The target is a BON domain protein from Rosistilla.

Target sequence: MITETFATQIDNEPLQIRVDSVIRQHPHLRGMGIRPHAEGQNVVLSGTVRSYFIKQMAQEAVRSVPGADRVDNQIEVHW

Starting nanobody, numbered sequentially along its chain: QVKLQQSGGGLVQPGGSLRLSCAASESILGIYTNGWYRQAPGNQRELVATIFSSGIILYADSVKGRFTISRDNAKNTVYLQMNNLEPGDTAVYYCNLLQLISHINLQSYWGQGTQVTVSS

Backbone model:
């Protein structure tokens, strides 16, 4: 018997709250001006960071959140 | 309550190798990220290597090509293989686990630290 997780049926408001929380709590992402935006099961990441390391880290942190099926990483890297 | 027990480390000559281990006290369920950090006297703790739940690995530029992070989920253990060690690698090394709890909260756990000393 296979049970779908509740996270795959969560609307945008709960997903938005969850991705915001993860970014605010993340030791390497908090305070970096990274802004997630959830639409359905998609999360768009925006903001400006100083390294590809942080850009990649943001993507993987958000991909860890249940219900985030696609991550569109639009974070700009400016030295 | 997860506890991280580190092992490995010690004194080694330049060019040598060490393998650090970090074992979790219990099976880790859910989504998690492991990292290795180091702190030399007078410096801030810095991230050296991280392996995400996705399997993506990131390294600090200073250790890229010399250090390898790996994870054995069956043993709840993460490793840091350090090759071609240099005096600048001398530091206390800490393992870290970052776990997503209840889909919303990040919980961080730290190992006790292990000294790595590289000297001729």
């Amino acid at each position: 018997m296979i049970t779908e997780t509740f996270a795959t049926q969560i609307d945008n408001e709960p997903l938005q709250i969850r991705v915001d929380s993860v970014i605010r709590q993340h030791p390497h992402l908090r305070g970096m001006g990274i802004r997630p935006h959830a639409e359905g099961q998609n999360v768009v990441l925006s903001g400006t960071v100083r390294s590809y390391f942080i850009k990649q880290m943001a993507q993987e942190a958000v991909r860890s959140v249940p219900g985030a099926d696609r991550v569109d990483n639009q974070i700009e890297v400016h030295w | 309550q997860v506890k991280l027990q580190q092992s490995g480390g010690g004194l080694v000559q330049p060019g040598g190798s060490l393998r650090l281990s970090c074992a979790a006290s219990e099976s880790i369920l859910g989504i998690y990220t492991n990292g290795w950090y180091r702190q030399a006297p007078g410096n801030q703790r810095e991230l050296v290597a991280t392996i995400f739940s996705s399997g993506i690995i990131l390294y600090a530029d200073s250790v890229k090509g010399r250090f390898t992070i790996s994870r054995d989920n069956a043993k709840n253990t993460v490793y840091l293989q350090m090759n071609n060690l240099e005096p600048g690698d001398t530091a206390v090394y800490y393992c870290n686990l970052l776990q997503l709890i209840s889909h919303i909260n990040l919980q961080s756990y730290w190992g006790q630290g292990t000294q790595v000393t590289v000297s001729s």

Nothing here is measured in a laboratory; all structures and binding effects are computational predictions.

True or false: Y32→I, in CDR1, would cost the binder some of its binding to the target.

Prediction: Probably true, so the starting design remains the template, the best so far and the basis for the next substitution. Y32 has no steady target contact, whereas I32 rests against target S64 and V65. The pose shifts, however: binder Y37 and L100 gain contacts, while L98, H103 and I104 lose their packing against target P27, P66 and S21, respectively. The gains may not repay those losses.

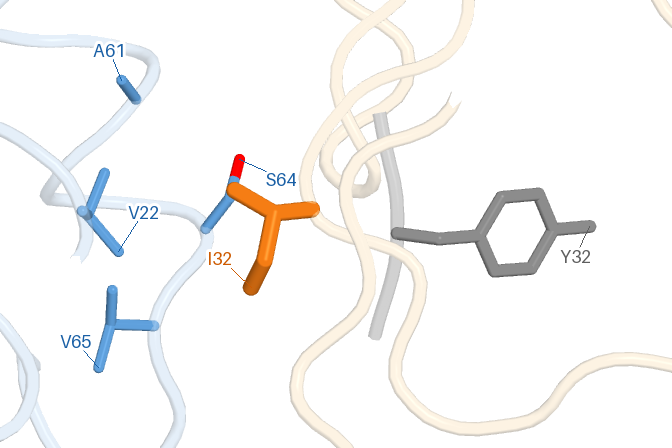
Y32→I, with the old side chain in gray, the new one in orange and target V22, A61, S64 and V65 in blue. The close-ups each come from a single predicted structure, whose polar contacts are dashed; the text counts only contacts that most of the models share.

Does L106→M, in CDR3, help or hurt?

Prediction: It hurts badly. L106 lies against target V22, Q25 and H26, and its backbone hydrogen-bonds to Q25. With methionine, the binder cannot be placed reliably on the target. Both side chains are hydrophobic, which suggests that leucine's particular branched shape matters here.

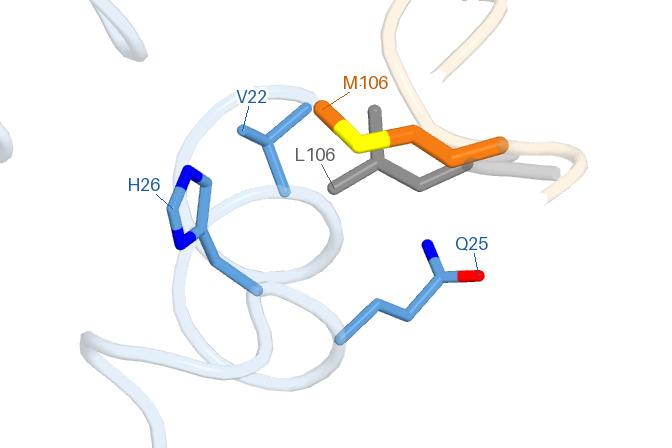
L106→M beside target V22, Q25 and H26.

What happens to binding when the binder carries F52→L in CDR2?

Prediction: Binding deteriorates sharply. F52 presses against M57 and E60 on a target helix, and the leucine design finds no convincing way to dock. A flat aromatic ring may cover the methionine and the carbon stem of the glutamate in a way that a smaller side chain cannot.

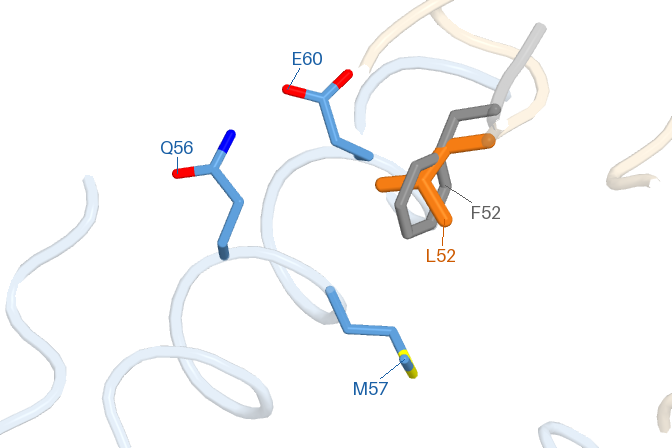
F52→L beside target Q56, M57 and E60.

With L58→M in CDR2, does the binder become less sticky toward the target?

Prediction: Yes, far less sticky. L58 leans on target Q56, but with methionine the binding arrangement becomes uncertain. Leucine's compact shape may suit the surface of this helix better than a longer, more flexible chain.

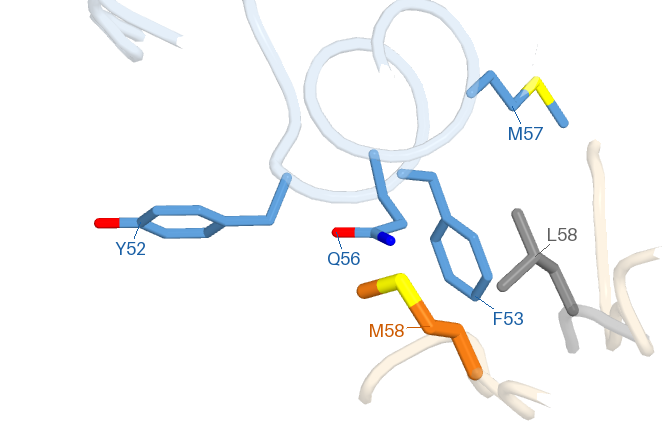
L58→M near target Y52, F53, Q56 and M57.

Does N105→L, in CDR3, disrupt the binder's association with the target?

Prediction: Yes, association is severely disrupted. N105 only grazes target Q25, yet the leucine design has no dependable bound position. So faint a contact does not explain the loss. Asparagine may instead support the local loop shape, since its neighbors I104 and L106 both hydrogen-bond to the target through their backbones.

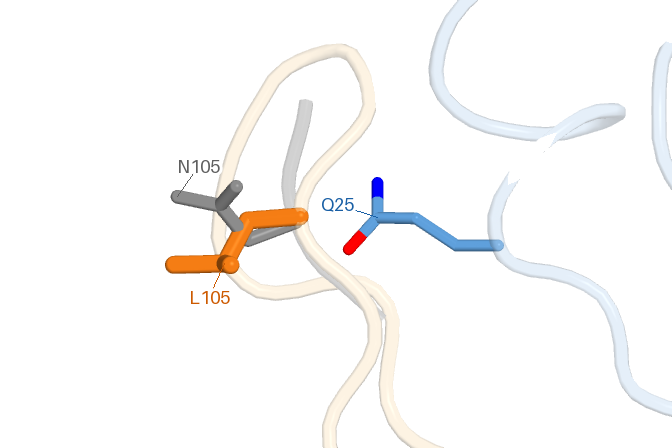
N105→L beside target Q25.

Please excuse the basic question, but what does L100→E, in CDR3, do to affinity for the target?

Prediction: It greatly reduces it. L100 brushes target V22 and P66, and with glutamate no clear complex emerges. Both target residues are nonpolar, so a plausible cost is bringing a charge near a surface that offers it no partner.

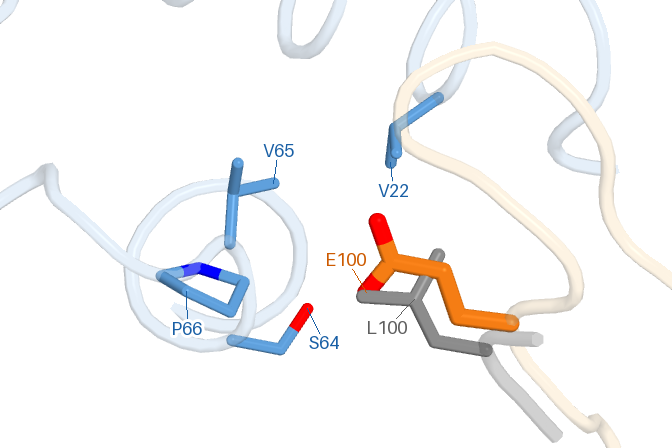
L100→E near target V22, S64, V65 and P66.

True or false: L106→F, in CDR3, would cost the binder some of its binding.

Prediction: True, much of the binding is lost. Leucine's fit against target V22, Q25 and H26 gives way to an unresolved placement. Phenylalanine is also hydrophobic, but its rigid ring may be hard to accommodate while the binder's backbone stays within hydrogen-bonding reach of Q25.

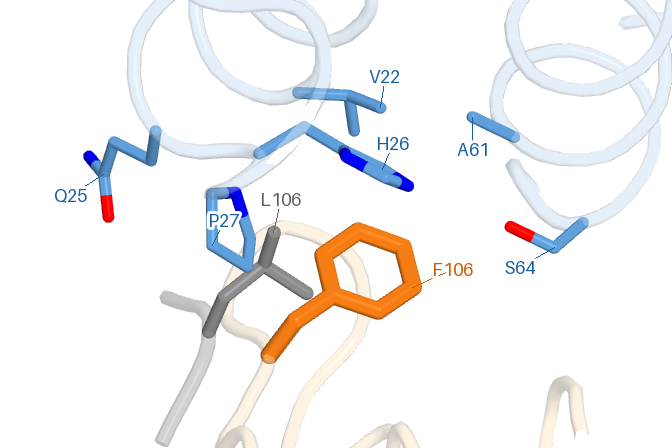
L106→F among target V22, Q25, H26, P27, A61 and S64.

Does N105→P, in CDR3, help or hurt?

Prediction: It hurts a great deal. The original asparagine has just a glancing contact with target Q25, and the proline design fails to settle on the target. Proline restricts the backbone and removes its amide hydrogen. Because leucine also fails here, the loop may depend on asparagine's own polarity or backbone preferences.

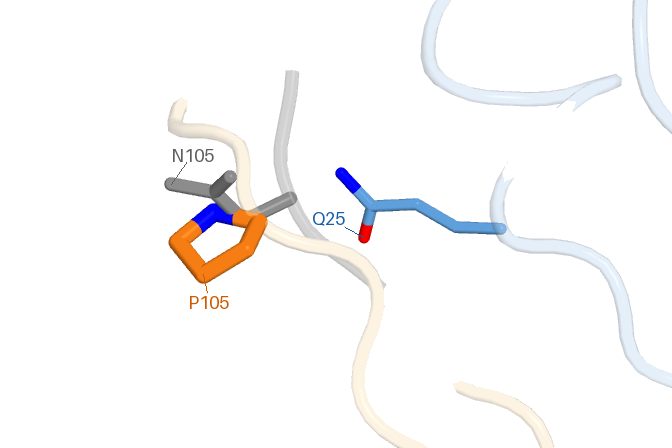
N105→P beside target Q25.

What happens to binding when the binder carries I56→V in CDR2?

Prediction: Binding improves, and this design becomes the template. Valine is one carbon smaller than isoleucine and sits against the same target residue, E60. Over in CDR3, I104 gains contact with target E13, while L106 loses contact with target V22. The trim may let the binder seat itself more comfortably, though the contacts give no clear cause.

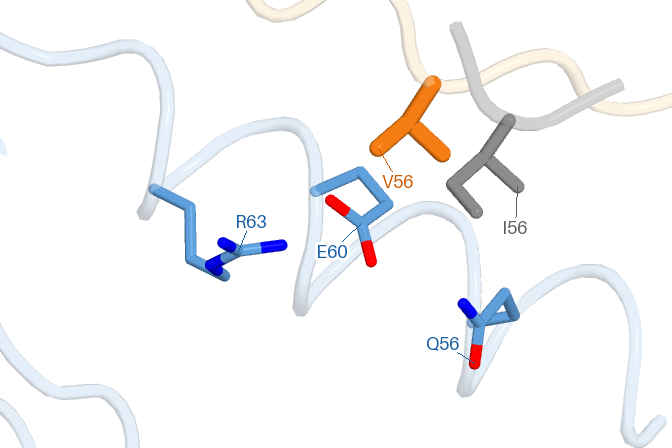
I56→V near target Q56, E60 and R63.

If you can, please tell me: with T33→S in CDR1, does the binder become less sticky?

Prediction: No, it becomes stickier, and the template now carries both I56→V and T33→S. Neither threonine nor serine touches the target steadily. Elsewhere, binder L47 and T50 gain packing against target M57, and L58 against target E60. Binder Y37 loses its hydrogen bond to target H28, and I104 its packing against target S21. Removing a methyl group may act indirectly, letting CDR2 and the nearby framework close in on the helix bearing M57.

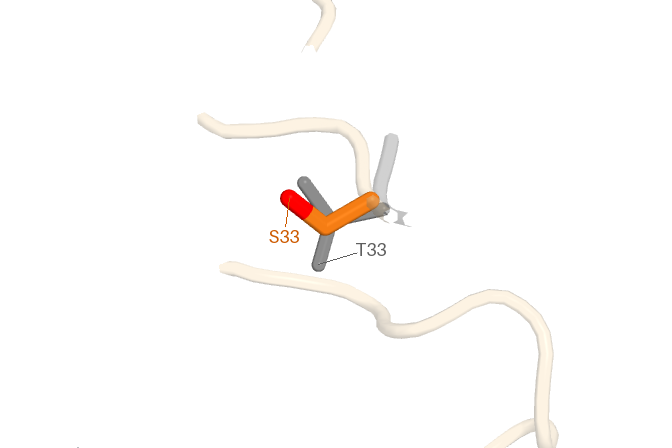
T33→S, with no target residue near enough to be drawn.

Does S53→A, in CDR2, disrupt association with the target?

Prediction: Yes, association is weakened, and the substitution is not kept. Neither residue has a steady target contact, and binder I104 even regains its packing against target S21, so the contacts do not account for the decline. The serine hydroxyl may help organize the loop beside binder F52.

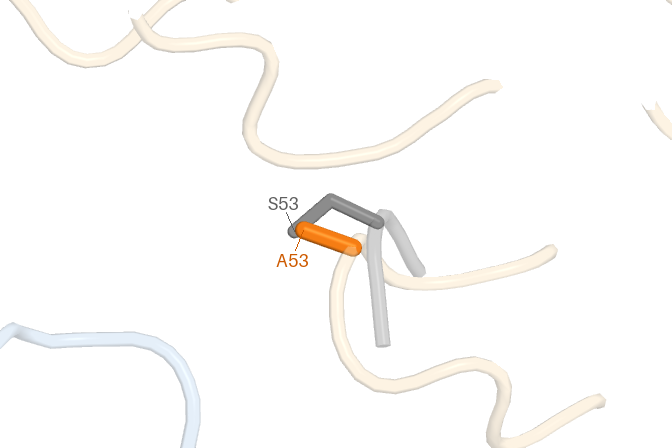
S53→A, with no target residue close enough to show.

What does I101→P, in CDR3, do to affinity for the target?

Prediction: It reduces it steeply. Position 101 makes no lasting target contact before or after, and the only contact change is that binder L100 now meets target V22. That leaves the loss unexplained, although proline's ring could restrict the shapes available to CDR3.

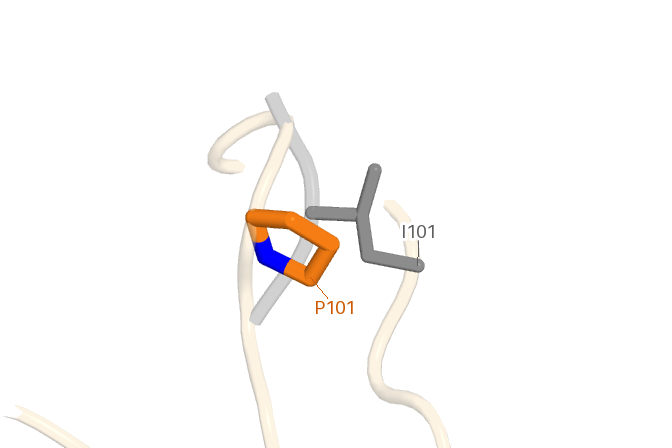
I101→P, with no target residue within drawing range.

True or false: L106→Y, in CDR3, would cost the binder some of its binding.

Prediction: True, and the loss is large. In the template, L106 touches target Q25 and H26 and keeps its backbone hydrogen bond to Q25. Tyrosine yields no trustworthy complex. As with phenylalanine, an aromatic ring seems to be a poor match for this spot, and adding a hydroxyl does not rescue it.

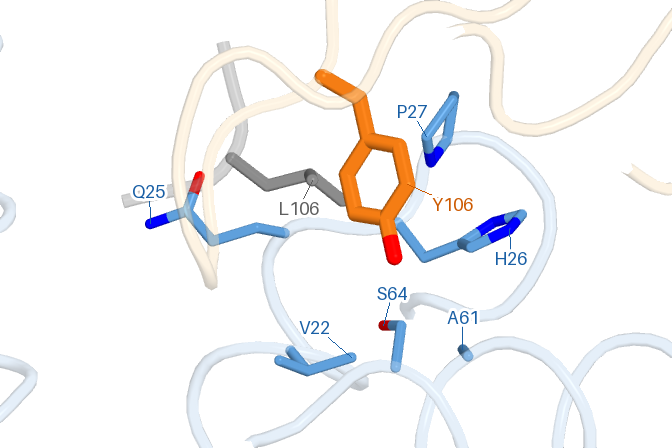
L106→Y among target V22, Q25, H26, P27, A61 and S64.

Does Q99→R, in CDR3, help or hurt?

Prediction: Neither; binding stays about level and the template is unchanged. Glutamine and arginine both lack a consistent target contact, and no contacts change elsewhere. The added positive charge apparently finds little on the target to attract or repel.

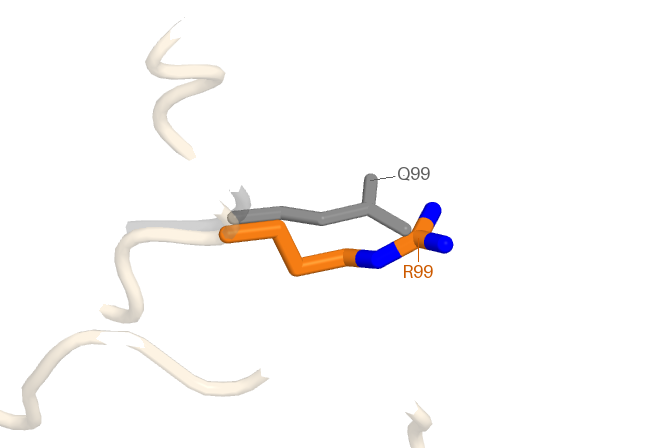
Q99→R, with no target residue near enough to appear.

What happens to binding when the binder carries L58→F in CDR2?

Prediction: Binding deteriorates greatly. The template's L58 reaches target F53, Q56, M57 and E60, whereas phenylalanine keeps only F53 and Q56. Binder L47 and T50 also lose target M57, and binder A60 loses target F53, although the hydrogen bond from Y37 to target H28 returns. Together with the methionine result, this suggests that leucine's shape lets the surrounding surfaces meet closely.

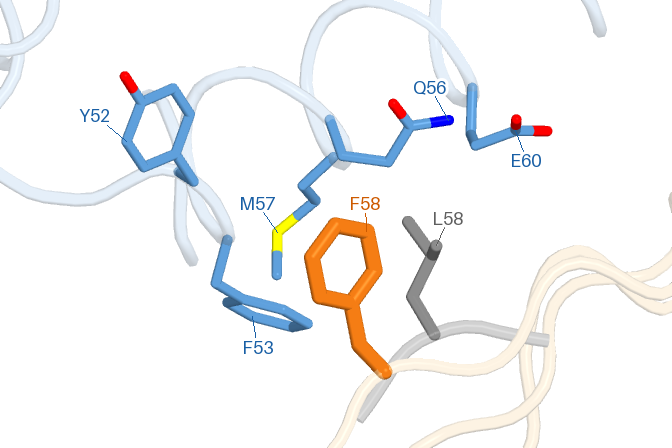
L58→F near target Y52, F53, Q56, M57 and E60.

With F52→E in CDR2, does the binder become less sticky toward the target?

Prediction: Yes, much less sticky. F52 covers target M57, E60 and A61, while the glutamate design has no well-defined docking position. As with leucine, losing the ring is a likely cause, and a negative charge beside target E60 may add repulsion.

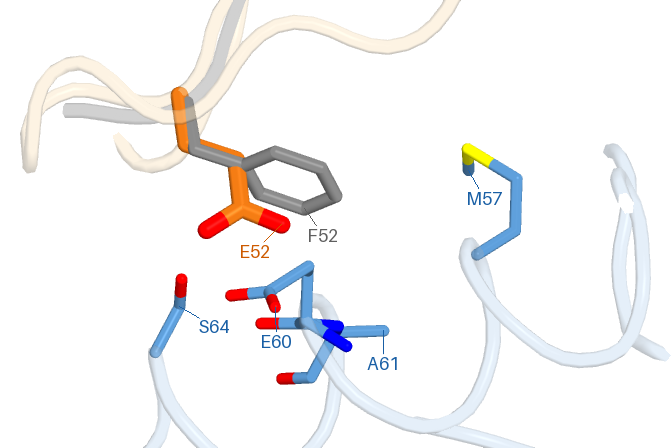
F52→E beside target M57, E60, A61 and S64.

Does I104→T, in CDR3, disrupt the binder's association with the target?

Prediction: No, association is essentially unaffected, and the template keeps isoleucine. Both residues lie against target E13 and R18 and hydrogen-bond through the backbone to target Q25. Threonine lacks the backbone bond to target S21; meanwhile binder H103 gains target R18, and binder L58 loses target F53. This charged patch seems to accept either a polar or a nonpolar side chain with similar branching.

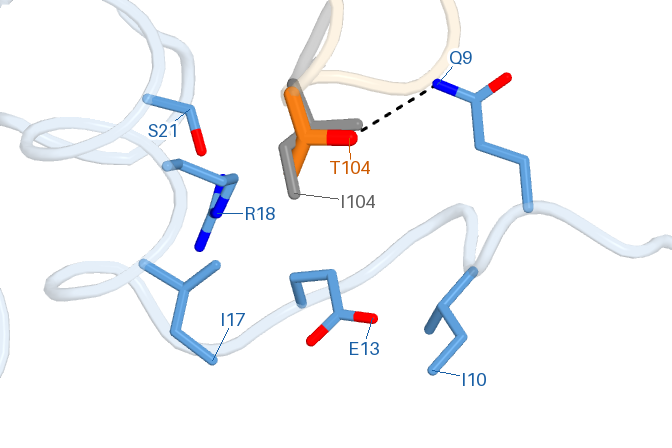
I104→T among target Q9, I10, E13, I17, R18 and S21.

Forgive a simple question, but what does L106→V, in CDR3, do to affinity?

Prediction: It reduces it drastically. Leucine contacts target Q25 and H26, with a backbone hydrogen bond to Q25, but valine leaves the binder without a reliable placement. Valine is shorter and branches closer to the backbone. Since smaller, more flexible and aromatic replacements all fail, the site appears to select for leucine's shape.

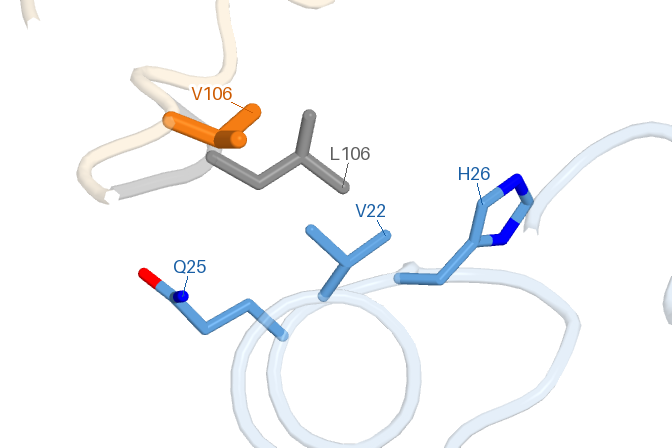
L106→V beside target V22, Q25 and H26.

Which design comes out best overall?

Prediction: The template carrying I56→V and T33→S, which is expected to bind far better than the starting nanobody and has a confidently modelled interface.

Final sequence: QVKLQQSGGGLVQPGGSLRLSCAASESILGIYSNGWYRQAPGNQRELVATIFSSGVILYADSVKGRFTISRDNAKNTVYLQMNNLEPGDTAVYYCNLLQLISHINLQSYWGQGTQVTVSS

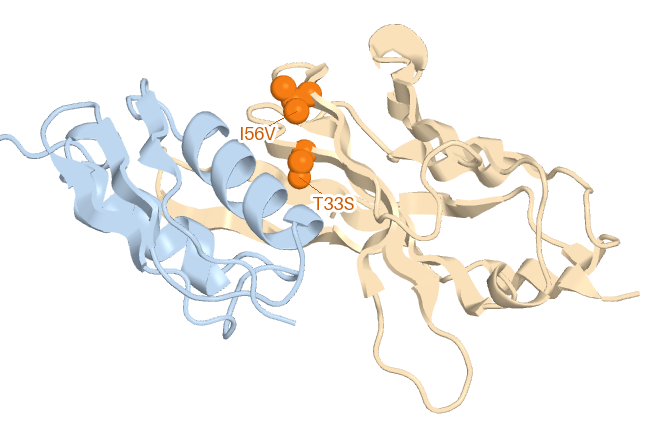
The whole final complex, with the target in pale blue, the binder in pale orange and the substituted side chains S33 and V56 as orange spheres.

What does this target want from a binder?

The predictions favor a close, largely hydrophobic fit against target F53, Q56, M57, E60 and A61. The binder supplies an aromatic ring at 52, leucine at 58 and valine in preference to isoleucine at 56, supported by L47, T50 and A60. In the final model, binder Y32 also lies against target V22, A61 and S64 and hydrogen-bonds to the backbone of A61.

In CDR3, they favor leucine at 106 against target Q25 and H26, asparagine at 105, and backbone hydrogen bonds from 104 and 106 to Q25. Position 104 accepts isoleucine or threonine. Binder Y37, L47, L98 and W110 cover the target loop from H26 to H28, while L100 and H103 meet target P66.

The predictions argue against reshaping binder L58 or L106, removing the ring at 52, placing glutamate at 52 or 100, putting proline at 101 or 105, and probably against isoleucine at 32. Binder positions without steady target contact also matter, with serine preferred at both 33 and 53. Both predicted gains come from trimming a single carbon while leaving the main packing residues intact.